Biochemist: Our starting design is a 66-residue minibinder against a peroxiredoxin from Aquisalimonas.

Target: MARRLVMTLLNTPPGNAAAPIAQAAVAAALAAEVTVVFTGESGRIAINGVAAGEDSADGTGRSLHDVIRDAVEAGVEFRVCSPALARFGDDLIPEISEVVGAAWLMSQVLEPDTVTLTY

Starting design: DDEFIIIPAANPDAVKFYFKMLPLIRELIKDGYSREEIREIIRSRLREFVRRQREKGNPVIVIEEN

How does it sit?

Structural biologist: Every structure and binding outcome here is a computational prediction, with no assay behind it. The binder's first helix lies along the target helix running from A18 to L30, and its second helix reaches target L30. The binder's first strand rests against target L5, V115 and L117. Salt bridges join binder R26 to target D70 and binder E65 to target R3. Each trial modifies the parent sequence, meaning the best design so far.

Biochemist: Trial 1 makes the substitutions E3->K, F4->L, V15->T and Y18->A. What do the original residues touch?

Structural biologist: E3 has no stable partner, F4 meets target L5 and V115, V15 meets target A19, and Y18 covers target A22, Q23 and V26. The variant is expected to be a weaker binder. Alanine cannot reach target V26, leucine makes no lasting contact, and threonine and lysine only graze target A19 and R3, respectively. Lost packing is the likely cost, though no substitution can be singled out.

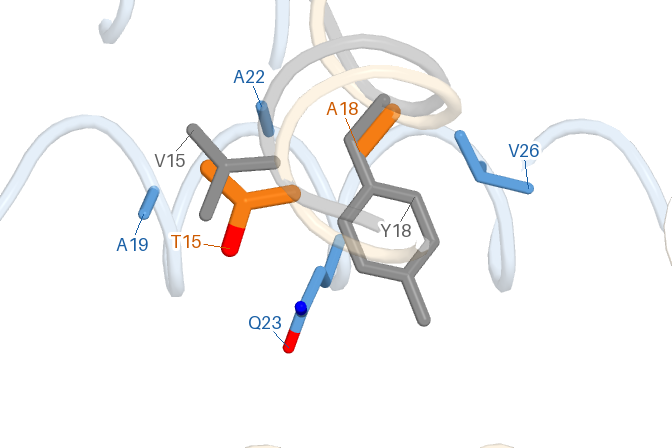
Y18->A and V15->T, with old side chains in gray, new ones in orange, and target A19, A22, Q23 and V26 in blue. Dashes in these pictures mark polar contacts in a single prediction; the text follows the consensus of the predictions, so the two can differ.

Biochemist: What about L22->A in trial 2?

Structural biologist: Binder L22, in the first helix, sits against target A22. The change is expected to give a weaker binder. Alanine hardly reaches that residue, and binder R35 loses a hydrogen bond to the target backbone, although Y18 gains one to target Q23. Two facing alanines probably leave space that leucine fills.

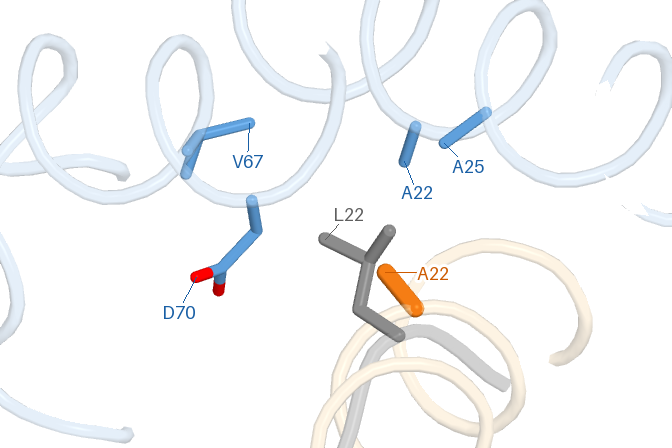
L22->A beside target A22, A25, V67 and D70.

Biochemist: Trial 3 is Y18->I alone. How does it fare?

Structural biologist: It replaces the ring lying across target A22, Q23 and V26, and a far weaker binder is expected. Isoleucine touches the same residues, but binder V15 leaves target A19 and R35 loses its backbone hydrogen bond to target A28. A short, branched side chain may seat the helix less well than a broad ring.

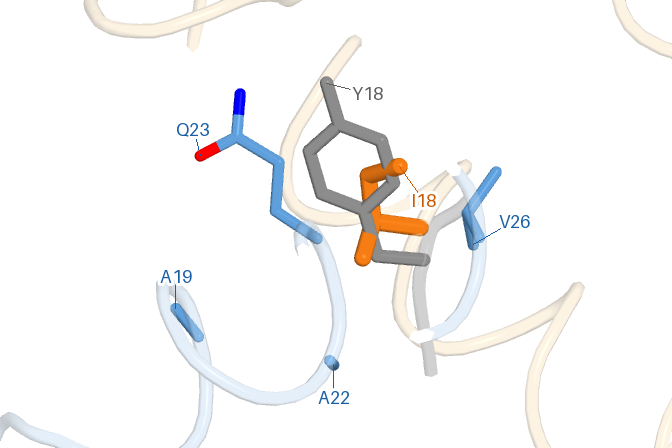
Y18->I with target A19, A22, Q23 and V26.

Biochemist: And trial 4, with A9->V, F19->H, L46->I and E65->A?

Structural biologist: A9 touches target Y119, and F19 covers target A18, A19, A22 and D58. L46 grazes target L30, while E65 meets target M1 and pairs with R3. This combination is expected to be a weaker binder. Valine adds target A19 and P20, and isoleucine settles against L30, but histidine loses target A19 and A22, and the salt bridge disappears. The losses seem to outweigh the gains.

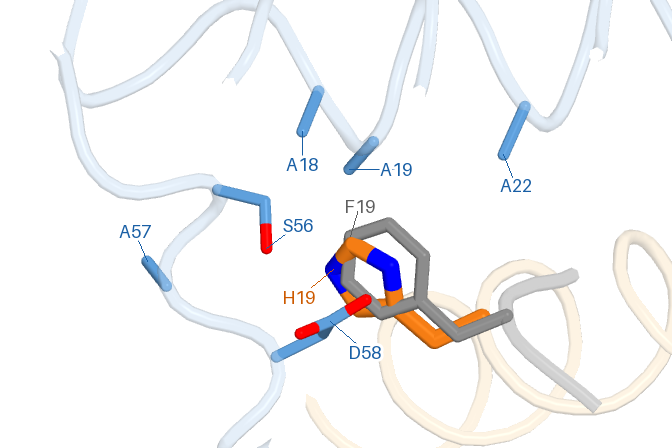
F19->H near target A18, A19, A22 and D58.

Biochemist: What does V15->I do in trial 5?

Structural biologist: V15, early in the first helix, rests on target A19. Predicted binding stays about the same, so the starting design remains the parent sequence. Isoleucine meets that same alanine, and its extra carbon apparently finds little more to cover.

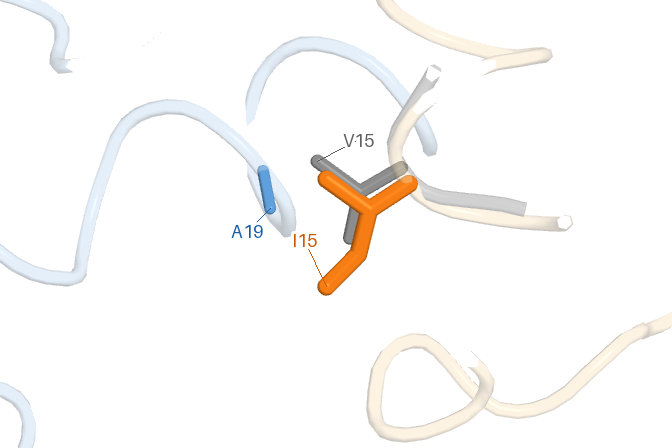
V15->I next to target A19.

Biochemist: Trial 6 is A9->L. What happens?

Structural biologist: A9, in the loop after the first strand, touches only target Y119. This design is expected to be a far stronger binder and becomes the parent sequence. Leucine keeps that contact and extends to target A19, P20 and Q23, while binder Y18 gains a hydrogen bond to Q23. That bond also appears in variants that fare no better, so the likelier cause is leucine filling the space between the target's helix and strand, shielding nonpolar surface from water.

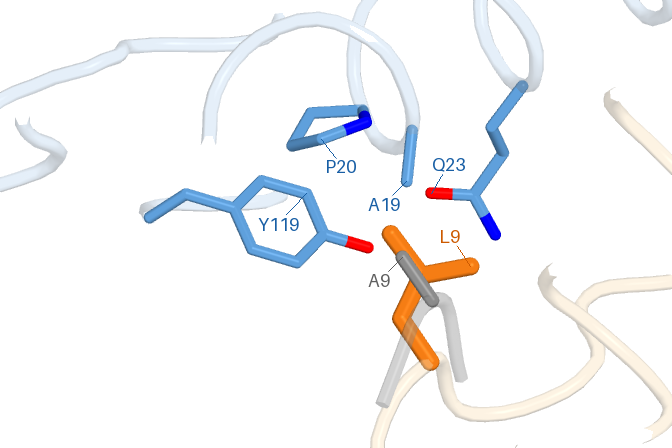
A9->L among target A19, P20, Q23 and Y119.

Biochemist: How about F19->L in trial 7?

Structural biologist: The binder's ring spans target A18, A19, A22 and D58. The variant is expected to bind about as well, and the parent sequence stays. Leucine retains only target A18 and A19, which suggests that covering those alanines is enough.

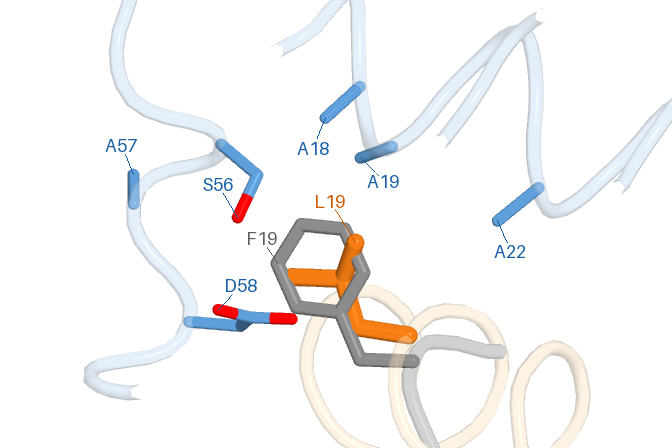
F19->L with target A18, A19, A22 and D58.

Biochemist: Trial 8 combines Y18->I, M21->H, I25->V and E65->H. Where do those sit?

Structural biologist: Binder Y18, M21 and I25 converge on target V26 from successive helical turns, and E65 pairs with target R3. The expectation is a far weaker binder. Isoleucine cannot hydrogen bond to target Q23, H21 only brushes V26, and valine loses V26 altogether. Binder H65 touches target R3 without a salt bridge. Thinner packing around target V26 plausibly contributes, and Y18->I is already costly alone.

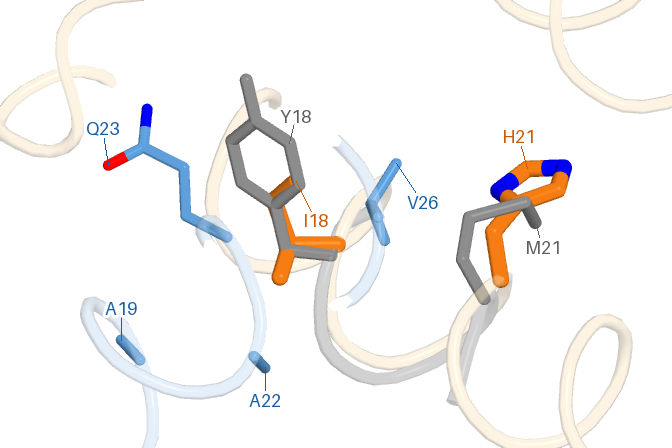
Y18->I and M21->H beside target A19, A22, Q23 and V26.

Biochemist: What follows from F4->E, R26->Y, R39->K and E65->F in trial 9?

Structural biologist: In this parent sequence, F4 contacts target R3, L5, A27 and V115, R39 lies on target L30, and R26 and E65 form their salt bridges. A weaker binder is expected. Neither glutamate nor tyrosine holds a contact, though lysine reaches target L30 and A31, and F65 meets target D113 and V115. Losing the salt bridges and putting charge by a nonpolar patch could both matter.

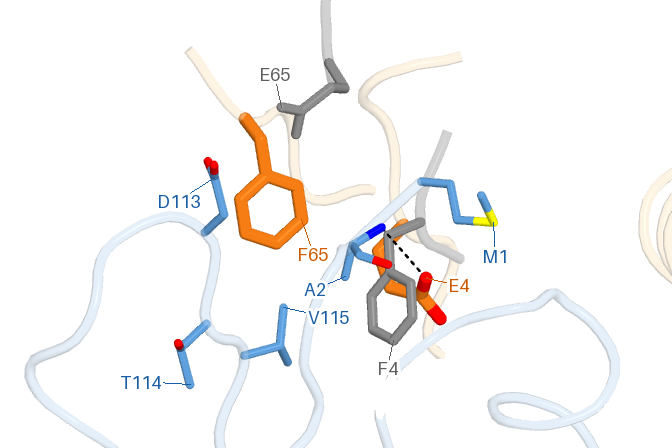
E65->F and F4->E near target M1, D113 and V115, with the old binder laid onto the new pose.

Biochemist: Trial 10 brings L9->A, K16->R, Y18->F and L22->Q. What is the result?

Structural biologist: L9 spans target A19, P20, Q23 and Y119, K16 has no regular partner, Y18 hydrogen bonds to target Q23, and L22 meets target A22 and V67. The variant is expected to be a far weaker binder. Alanine keeps only target Y119, arginine finds no partner, and phenylalanine packs like tyrosine but lacks its hydroxyl. Glutamine touches target A22 and A25 and hydrogen bonds to the backbone of V67, while the binder's first strand loses some packing. Undoing the leucine at position 9 probably hurts, but its share is not isolated.

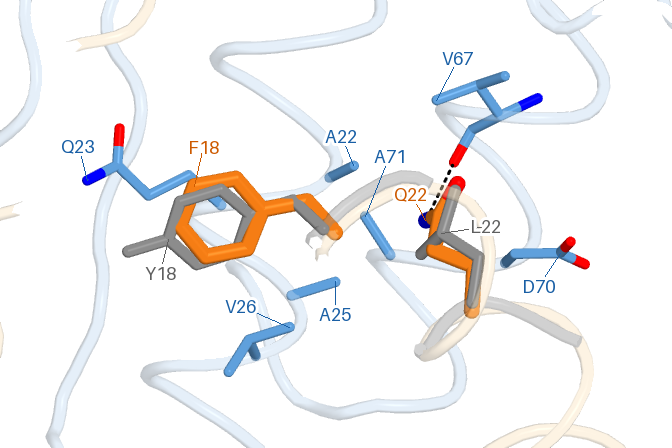
L22->Q and Y18->F with target A22, Q23, A25, V26 and V67.

Biochemist: Trial 11 brings F19->L, M21->E, V50->A and E64->P. How does that compare?

Structural biologist: F19 covers the patch around target A19, M21 touches target V26, V50 has no settled contact, and E64 makes a backbone hydrogen bond with target R3. This one is expected to be a stronger binder, so all four substitutions enter the parent sequence. Leucine holds target A18, A19 and D58, glutamate still meets V26, and alanine stays off the interface. Proline keeps the backbone bond, and binder N66 gains a hydrogen bond to target D113. Proline may steady the binder's tail, though the credit belongs to the set.

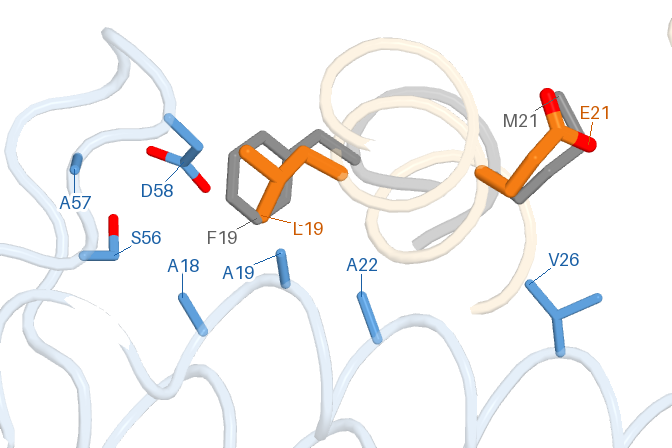
F19->L and M21->E near target A18, A19, A22, V26 and D58.

Biochemist: What about R43->L in trial 12?

Structural biologist: R43, in the second helix, just skims target L30. Expected binding is essentially unchanged, and the substitution is not kept. Leucine sits more fully against L30, but perhaps adds little because binder R39 and I42 already cover it.

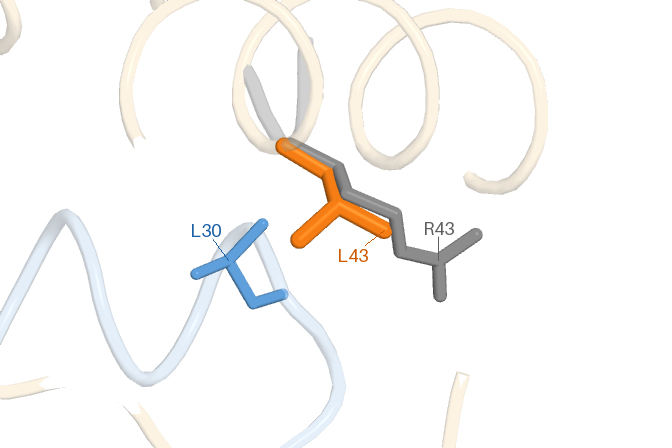
R43->L beside target L30.

Biochemist: And D31->A in trial 13?

Structural biologist: D31, late in the first helix, has no consistent target contact. The prediction is an equally good binder, near enough, so the parent sequence stands. Alanine also stays clear, and a new contact between binder L22 and target A25 seems to count for little.

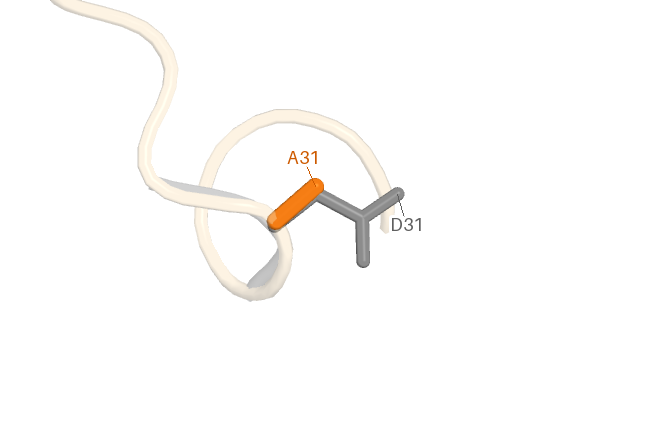
D31->A, with no target residue close enough to draw.

Biochemist: Trial 14 is D13->E. What does that do?

Structural biologist: D13, at the other end of that helix, also lacks a stable target partner. Binding is expected to be much the same, and aspartate stays. Glutamate preserves the charge and gains no contact, which probably explains it.

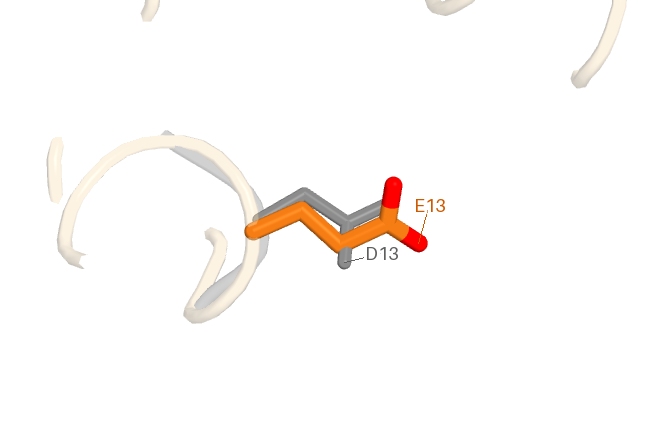
D13->E, with no target residue within drawing range.

Biochemist: How does F4->L fare alone, in trial 15?

Structural biologist: F4 lies against target R3, L5, A27 and V115. A comparable binder is expected, leaving the parent sequence in place. Leucine keeps only target V115, while binder R39 and N66 pick up packing against target A31 and D113. Those gains might compensate, but the contacts do not clearly explain the tolerance.

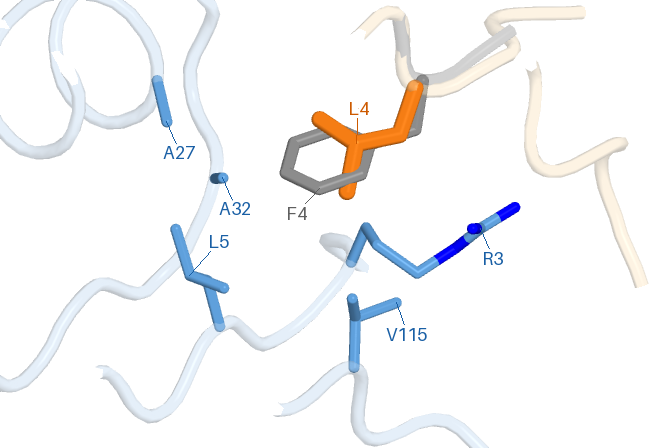
F4->L with target R3, L5, A27, A32 and V115.

Biochemist: Trial 16 has Y18->W, L19->A, E21->L and R39->K. What comes of it?

Structural biologist: Y18 covers target A22, Q23 and V26, and L19 meets target A18, A19 and D58. E21 touches target V26, and R39 target L30. The design is expected to be a far weaker binder. It has no reliable predicted placement, so its contacts cannot be read. Tryptophan might crowd the target helix while alanine leaves a gap, but that is conjecture.

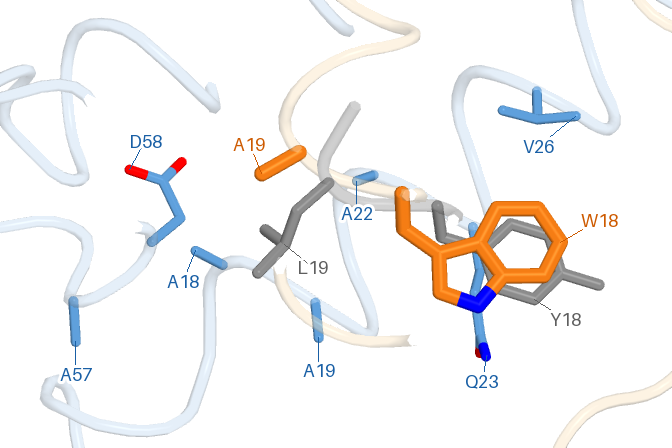
Y18->W and L19->A near target A18, A19, A22, Q23, V26 and D58.

Biochemist: And trial 17, with Y18->R, E21->D, R26->N and I29->M?

Structural biologist: Binder Y18 and E21 both meet target V26, R26 pairs with target D70, and I29 rests on target E73. Here too a far weaker binder is expected, with a position too uncertain to assign contacts. Plausibly, arginine suits the largely nonpolar helix face poorly, and neutral asparagine cannot replace the salt bridge.

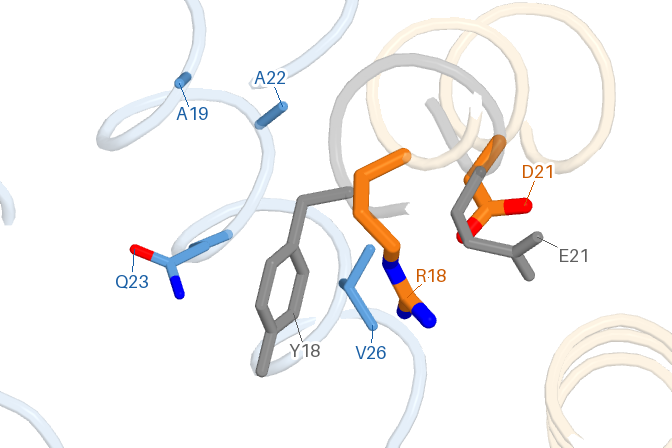
Y18->R and E21->D beside target A19, A22, Q23 and V26.

Biochemist: Which design comes out best overall?

Structural biologist: The one from trial 11, carrying A9->L, F19->L, M21->E, V50->A and E64->P. It is expected to be a far stronger binder than the start, and its interface is confidently predicted.

Final design: DDEFIIIPLANPDAVKFYLKELPLIRELIKDGYSREEIREIIRSRLREFARRQREKGNPVIVIPEN

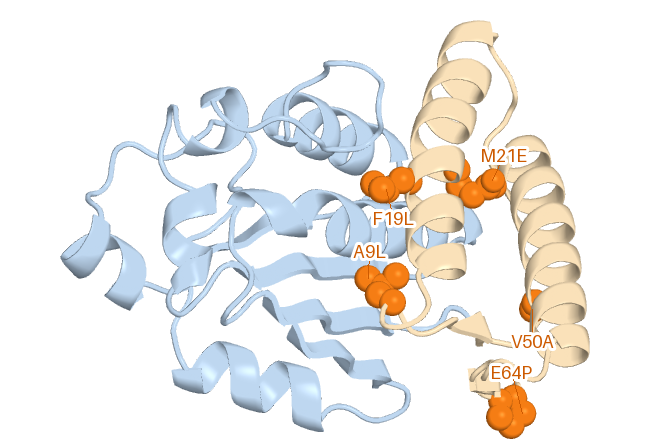
The whole final complex, with the target pale blue, the binder pale orange, and side chains that differ from the start as orange spheres.

Biochemist: So what does this target want from a binder?

Structural biologist: The predictions favor close nonpolar cover of its alanine-rich helix. The clearest preferences are leucine at binder position 9, reaching between target P20 and Y119; tyrosine at 18, lying across target A22 and V26 and hydrogen bonding to Q23; and leucine over alanine at 22. Binder positions 4 and 19 accept phenylalanine or leucine, and 15 accepts valine or isoleucine, while the substitutions tried at 13, 31 and 43 make little difference.

Less certainly, because the evidence comes from combined substitutions, the predictions favor keeping binder I25 against target V26, binder R26 paired with target D70, and a tail that hydrogen bonds to target R3 and D113. They also hint against a negative charge at binder position 4. Above all, they disfavor shrinking binder L9 or L22 to alanine, or replacing Y18.